Biochemist: The target is an HTH marR-type domain-containing protein from Streptomycetaceae.

Target sequence: MDQLAQAAALYYRNFAAVAAERDLTLMQGKMLGLLRRPMPMRSLADLLACDASNVTGIVDRLAARGLVRREADPSDRRVKRVILTEEGEETVRQIRSELMSNLTGLEGLGEEDRRSFQRLLGQVLPAVSV

Starting minibinder: MSRPDRDDLALVVAAWPRLRDQSDRFRRNIARLQSGLTDDAEFRQILAELVFEIVIAGPTPEEIRRLRQ

Modelled complex:
């Protein structure tokens, strides 16, 4: 039952390579990908499972490259939020596009696979409201 | 890969507690798969998007190994 961990490790390695093409560490790339909207520093620390000092270091490096900036949280001015700059957003778009093109192994999936996946998913997750 | 298997599904299930509240896209894509109304091209696109979401914010390989113990 190590196949799930091995599959995840392959996906992480591919992501790390795409980030490295842009001179980004894995964690820097993950932080950029998480910033779909402005996020408090604490939320990024929780999602990245790292210390507040590590998050500060990642934000400082990305800010020095012009990829993110800090702003005060409207609900509590003592809280800083991190937001993508225009160059940060472009970098994320490029990373996403390259990663999506690297998932070509999904091209062979068809109707039988779709029905099997839907059935199995219904067995293990509750119905999701949107 | 010929067919989705239990390992692919297990990856989605492992990511669910973390991503269901943090990613509207992840949640909407799961709901779309549950509806059964996608065609094959949409299905493949949604799976690719789920993999991207899991890589970005899902459990790490180390976290997955701990859950399987």
């Amino acid at each position: 039952m190590d196949q799930l961990a091995q599959a995840a490790a392959l996906y992480y390695r591919n992501f790390a390579a795409v980030a490295a093409e842009r001179d980004l560490t894995l964690m820097q790339g993950k932080m950029l990908g998480l910033l779909r909207r402005p996020m408090p520093m604490r939320s990024l620390a929780d999602l990245l499972a790292c210390d507040a000092s590590n998050v500060t270091g990642i934000v400082d490096r990305l800010a020095a490259r012009g990829l993110v900036r800090r702003e005060a949280d409207p609900s509590d001015r003592r809280v800083k939020r991190v937001i993508l700059t225009e160059e940060g957003e472009e970098t994320v778009r490029q990373i996403r596009s390259e990663l999506m093109s690297n998932l070509t192994g999904l091209e062979g999936l068809g109707e039988e696979d779709r029905r099997s996946f839907q059935r199995l998913l219904g067995q293990v997750l509750p119905a999701v409201s949107v | 890969m010929s067919r989705p298997d239990r390992d692919d599904l297990a990856l989605v299930v492992a990511a669910w507690p973390r991503l269901r509240d943090q990613s509207d896209r992840f949640r909407r894509n799961i709901a779309r798969l549950q509806s059964g109304l996608t065609d094959d091209a949409e299905f493949r696109q949604i799976l690719a998007e789920l993999v991207f979401e899991i890589v970005i914010a899902g459990p790490t390989p180390e976290e997955i190994r701990r859950l399987r113990q």

Nothing here is measured in a lab: the structures and the effect of each swap are all computed predictions.

What does A48K do, in the binder's third helix?

Structural biologist: It is computed to be favorable and becomes the running best. Alanine reaches only the target's M100, while lysine lies along M100, L103 and L106 and forms a salt bridge with E107. Its long hydrocarbon stem and charged tip probably suit a greasy patch with an acid at its edge.

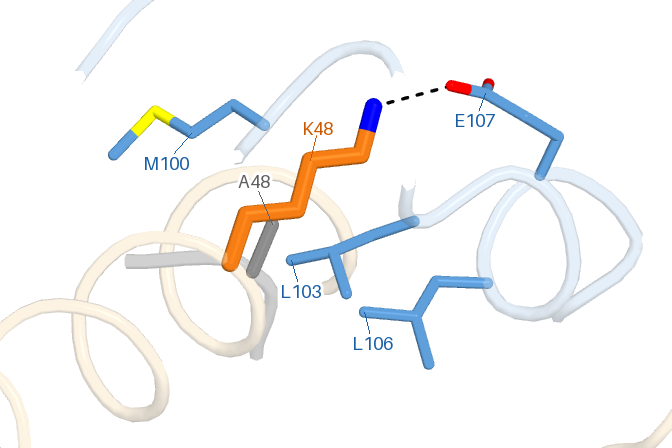
A48K beside target M100, L103, L106 and E107, with the old side chain gray, the new one orange and target residues blue. Here and below, any dashes link polar atoms that lie close in one sampled model; the text goes by what most predictions agree on, which may be fewer bonds.

Biochemist: With K48 in place, what about T38V, in the loop before that helix?

Structural biologist: That is computed to be neutral, so it is not kept. Either residue hydrogen-bonds to the target's R114 through its backbone, which may be why the threonine hydroxyl is dispensable.

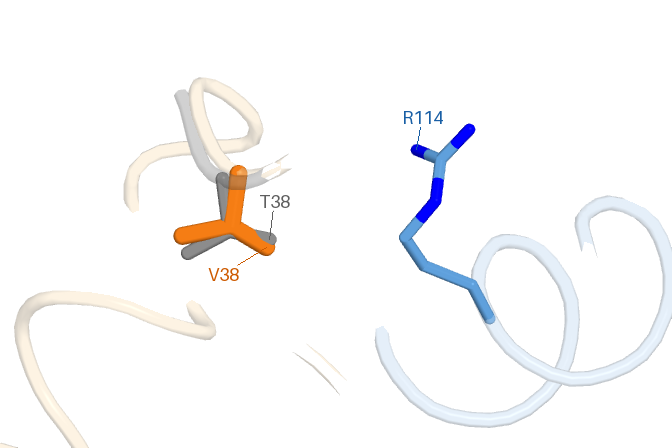
T38V beside target R114.

Biochemist: And L33F, in the binder's second helix?

Structural biologist: The swap is computed to be unfavorable, and leucine stays. Both side chains rest against the target's F117 and L121, so the contacts alone don't explain it. Perhaps the larger, rigid ring fits that space less comfortably.

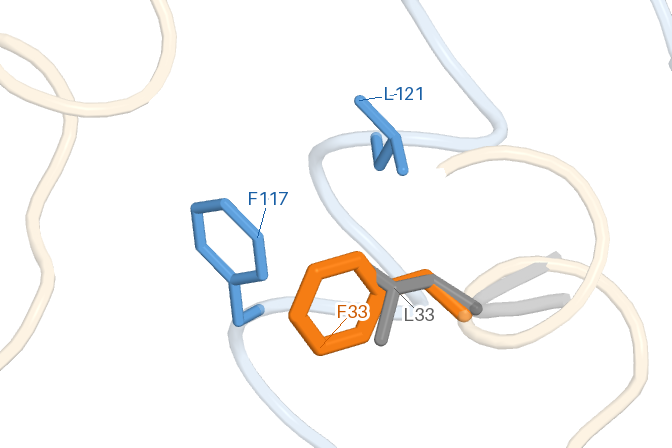
L33F with target F117 and L121.

Biochemist: How does a candidate fare with M1N at the binder's tip and R65W in its fourth helix?

Structural biologist: It is computed to be about even with the running best, which stands. Binder M1 touches the target's G105, whereas asparagine finds no steady partner. At position 65, tryptophan trades arginine's contact with target A5 for target M1 and D2, with no net benefit from the pair.

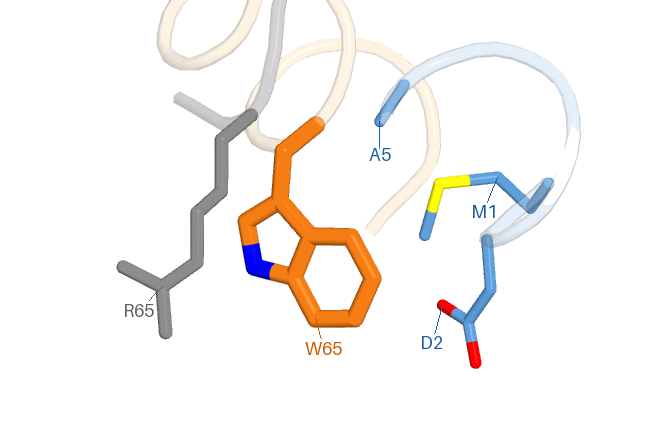
R65W near target M1, D2 and A5.

Biochemist: What happens with V51S, in the third helix?

Structural biologist: V51S is computed to be unfavorable and is dropped. Valine sits against the target's Y11 and L103, but serine keeps only Y11. A small polar group likely covers this hydrophobic spot poorly. Nearby, binder V55 also loses touch with target Y12.

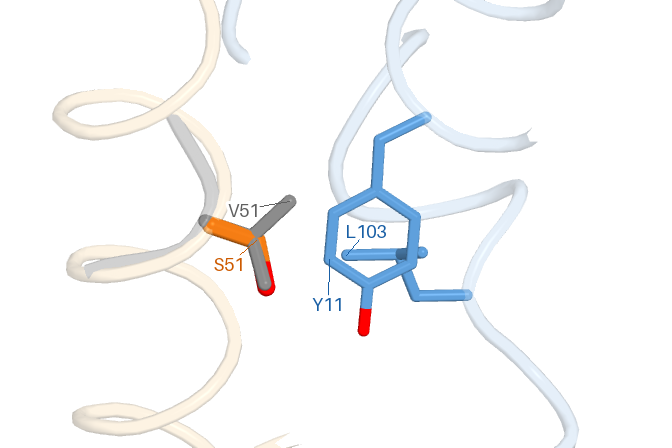
V51S with target Y11 and L103.

Biochemist: And D8V, in the first helix?

Structural biologist: That is computed to be favorable by a large margin, giving a new running best. Aspartate hydrogen-bonds to the target's Y11, while valine gives up that bond and meets the ring of target F117. Stripping water from a carboxylate is costly, so a nonpolar side chain probably suits these aromatic surroundings much better.

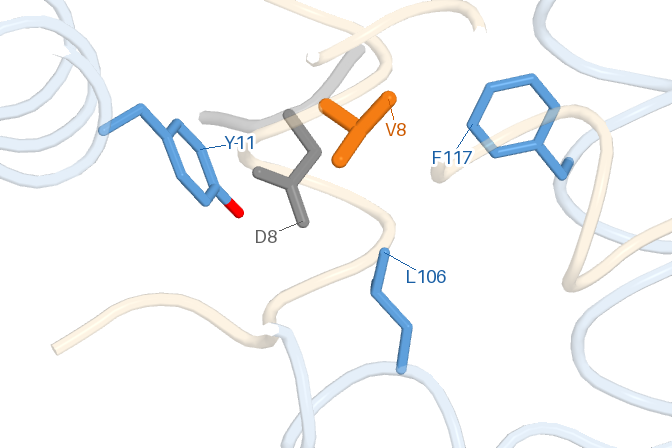
D8V among target Y11, L106 and F117.

Biochemist: Suppose I30V, in the second helix, is combined with T38V.

Structural biologist: The combination is computed to be neutral, and neither swap is retained. Binder I30 leans on the target's V128, while the shorter valine only grazes L121, L125 and V128. Binder V38 keeps the backbone bond to target R114 but lacks the hydrogen bond that threonine now makes to Q118.

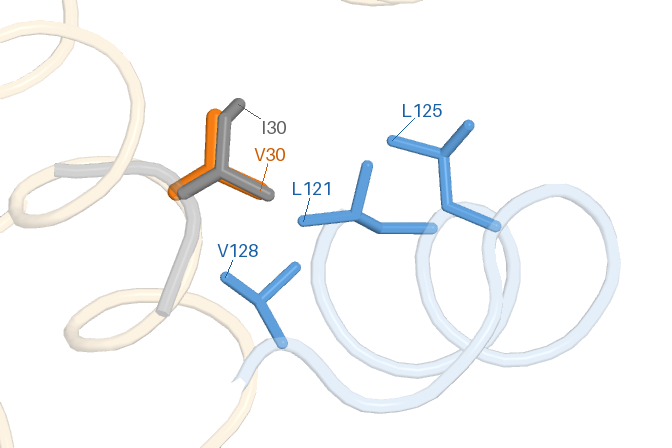
I30V near target L121, L125 and V128.

Biochemist: What about R28V, also in the second helix, together with T38V?

Structural biologist: Together they are computed to be favorable, and both carry forward. The local contacts don't explain why: position 28 has no steady target partner either way, and V38 only brushes target R114, without threonine's bonds to R114 and Q118. Farther off, binder S2 and R3 gain hydrogen bonds to target D113 and Q6, respectively. The earlier neutral results with T38V hint at R28V, but no candidate isolates it.

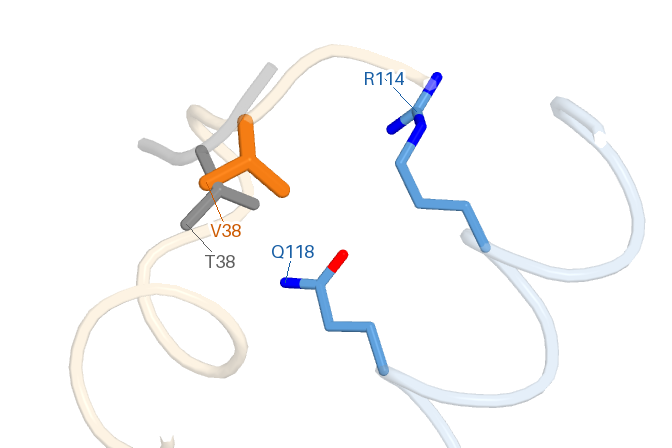
T38V with target R114 and Q118.

Biochemist: How about D5A in the first helix with R25S in the second?

Structural biologist: This candidate is computed to be favorable and takes over as the running best. Binder D5 touches the target's F117 and D113, putting two negative charges close together. Alanine keeps the D113 contact without that repulsion. Position 25 has no lasting target contact before or after. Charge relief is a plausible reason, though the two swaps can't be separated.

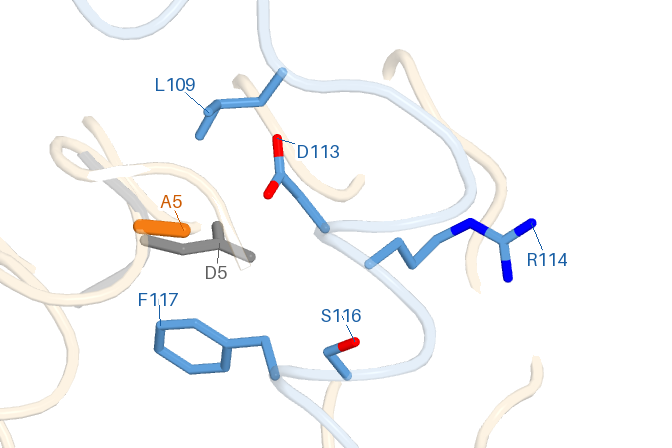
D5A amid target L109, D113, R114, S116 and F117.

Biochemist: What comes of W16L in the first helix plus R68S in the fourth?

Structural biologist: Their effect is computed to be negligible, so the running best is unchanged. Tryptophan spans the target's L125, P126 and V128, and leucine holds only L125. Serine gives up arginine's salt bridge with target D2 and just skims L4 and A5. These lost contacts near the target's chain ends appear to be expendable here.

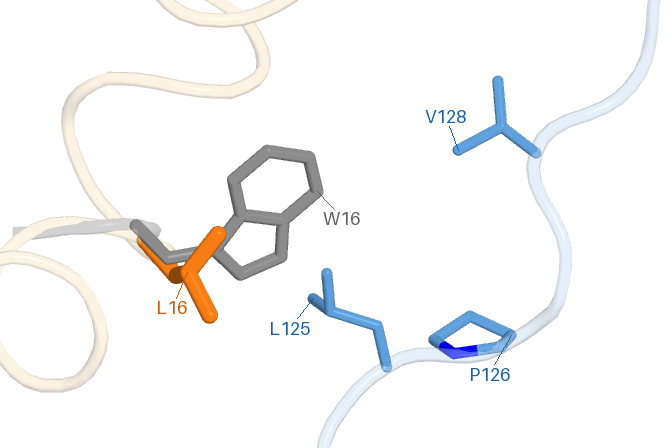
W16L beside target L125, P126 and V128.

Biochemist: And I30L with L33N, both in the second helix?

Structural biologist: That pair is computed to be unfavorable and is set aside. Both positions lose the target's L121. Binder L30 still reaches target V128, while N33 keeps target F117 and makes a backbone hydrogen bond to Q118. Thinner hydrophobic cover over L121 may be the cost, and either swap could contribute.

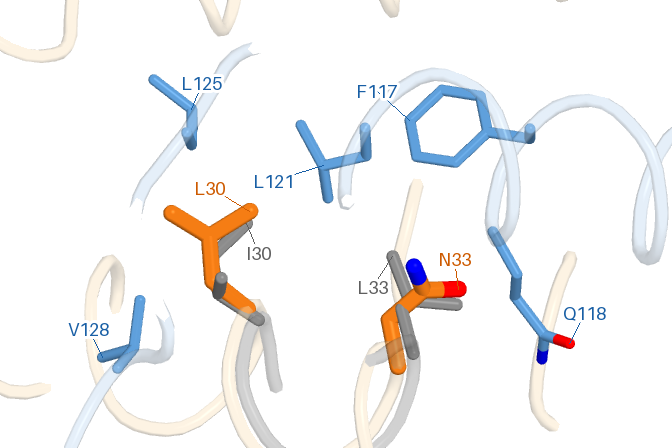
L33N and I30L with target F117, Q118, L121, L125 and V128.

Biochemist: What does S2H do, in the binder's opening loop?

Structural biologist: It is computed to be neutral, and serine remains. Both residues hydrogen-bond to the target's D113 through backbone and side chain. Histidine also lays its ring against D113, which seems to add little once those bonds are made.

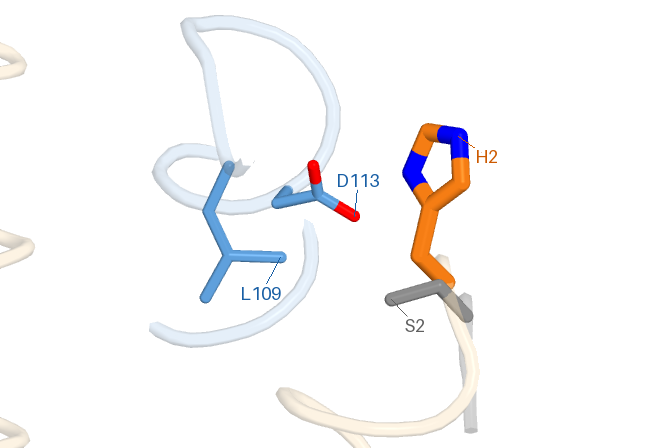
S2H near target L109 and D113.

Biochemist: And L9F, in the first helix?

Structural biologist: The result is computed to be level with the running best, so leucine stays. It already contacts the target's F117, L120 and L121, and phenylalanine extends that to V124. There is apparently room for a ring here, unlike at binder position 33, but no reward for it.

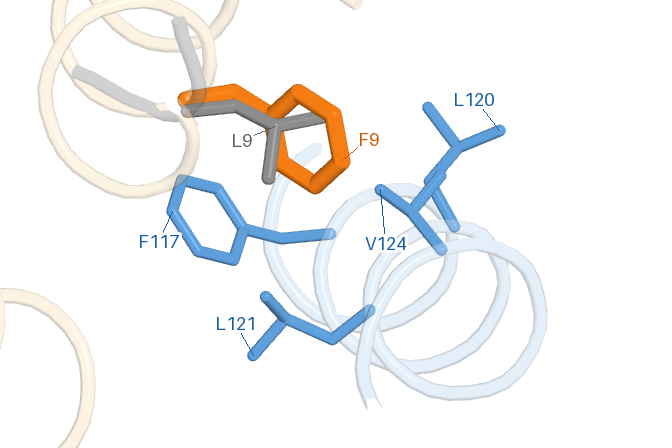
L9F against target F117, L120, L121 and V124.

Biochemist: How do D7N in the first helix and V55A in the third fare?

Structural biologist: They are computed to be unfavorable, and neither is kept. Position 7 touches the target's A7 either way. Binder V55 nestles among target Y11, Y12 and F15, with a backbone bond to K30, whereas alanine retains only F15. Withdrawing from that aromatic cluster is the likelier cause, although D7N can't be excluded.

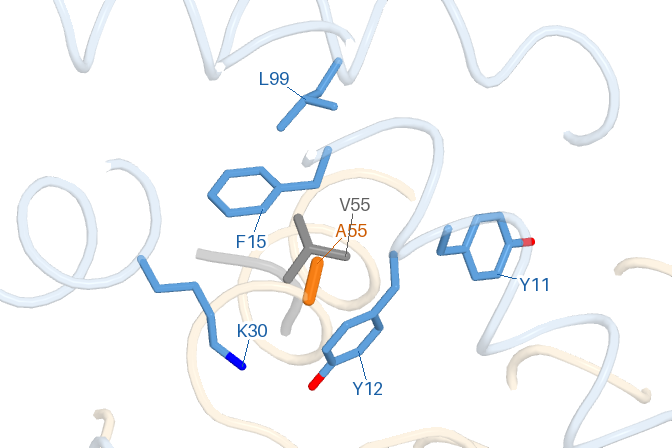
V55A with target Y11, Y12, F15, K30 and L99.

Biochemist: What about A5I and W16V, at opposite ends of the first helix?

Structural biologist: This candidate is computed to be unfavorable, so the running best holds. Isoleucine adds the target's L109 and F117 to the D113 contact, while valine at 16 keeps only target L125. Binder M1 also loses target D113, S116 and F117. Since W16L sheds the same contacts as W16V in a neutral candidate, that loss alone is a weak explanation. Isoleucine may displace M1, or two beta-branched residues may strain the helix.

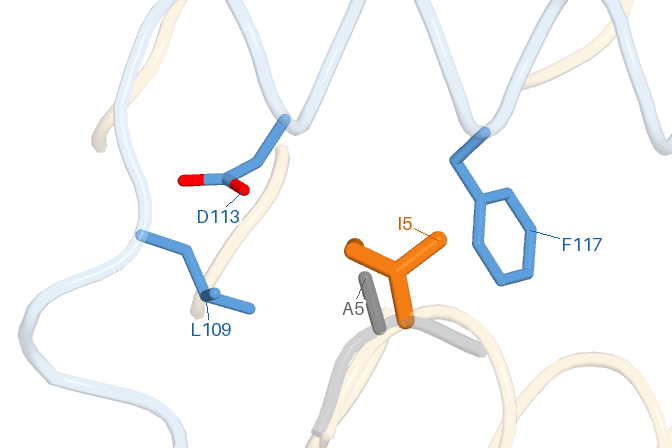
A5I beside target L109, D113 and F117.

Biochemist: And V51I, in the third helix?

Structural biologist: V51I is computed to be neutral and is not adopted. Isoleucine meets the same target residues as valine, Y11 and L103. Taken with the serine result, this suggests that the site needs nonpolar bulk and that valine supplies enough.

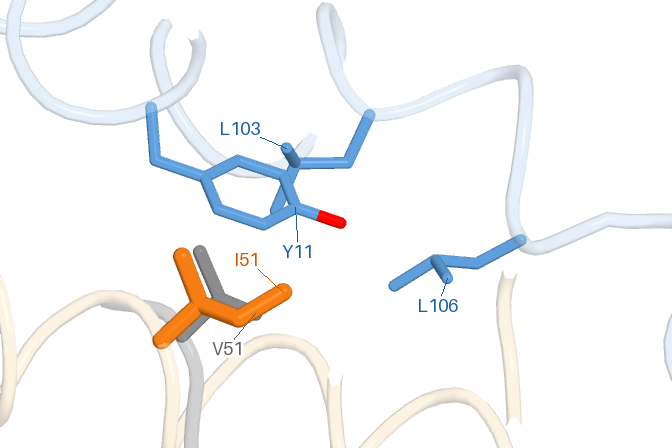
V51I with target Y11, L103 and L106.

Biochemist: What does R6Q do, in the first helix?

Structural biologist: Its effect is computed to be negligible, and arginine stays. Arginine only brushes the target's Q3, while glutamine makes a backbone hydrogen bond to it. Elsewhere, binder I54 loses its backbone bond to target K30, so the changes may offset each other.

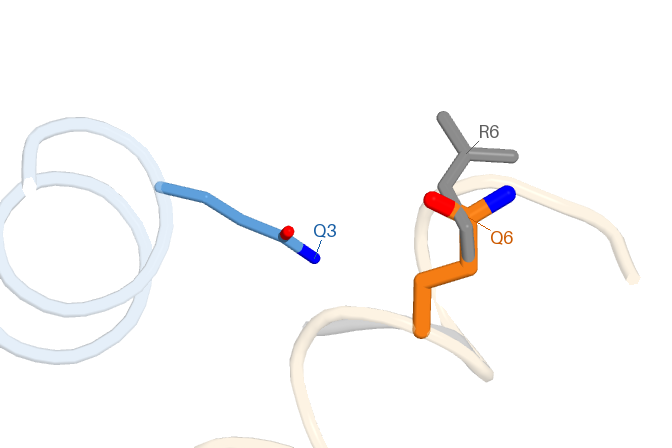
R6Q beside target Q3.

Biochemist: Which design ranks best overall?

Structural biologist: The one carrying D5A, D8V, R25S, R28V, T38V and A48K. It is computed to be far more favorable than the start, and its interface is predicted with confidence.

Its sequence: MSRPARDVLALVVAAWPRLRDQSDSFRVNIARLQSGLVDDAEFRQILKELVFEIVIAGPTPEEIRRLRQ

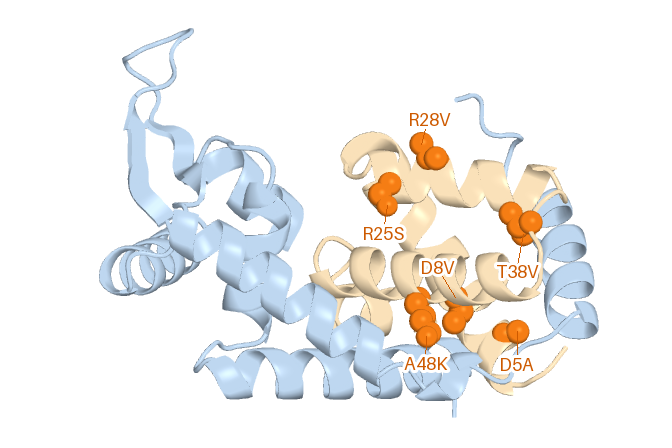
The whole final complex, with the target pale blue, the binder pale orange and side chains that differ from the start as orange spheres.

Biochemist: So what does this target want from a binder?

Structural biologist: The predictions favor nonpolar cover over two neighboring surfaces. Binder V8, L9, L33, F43 and L47 gather around the target's F117, while binder V51, V55 and I56 cover the patch formed by target Y11, Y12, F15 and L103. The clearest preferences are valine over aspartate at 8, leucine at 33, and valine or isoleucine at 51. Position 9 accepts leucine or phenylalanine.

At the rim, they favor complementary charge. Binder K48 pairs with target E107 while covering nearby hydrophobic residues, and a small neutral residue at 5 appears to suit target D113. Binder D40, E49 and E53 form modelled salt bridges with target R114, R96 and R36, respectively, though no swap tests them, nor binder F43, L47 or I56.

They disfavor an acid at binder position 8, phenylalanine at 33 and serine at 51. Paired swaps also suggest, less firmly, avoiding an acid at 5, a polar residue at 33, alanine at 55, and isoleucine at 5 combined with valine at 16.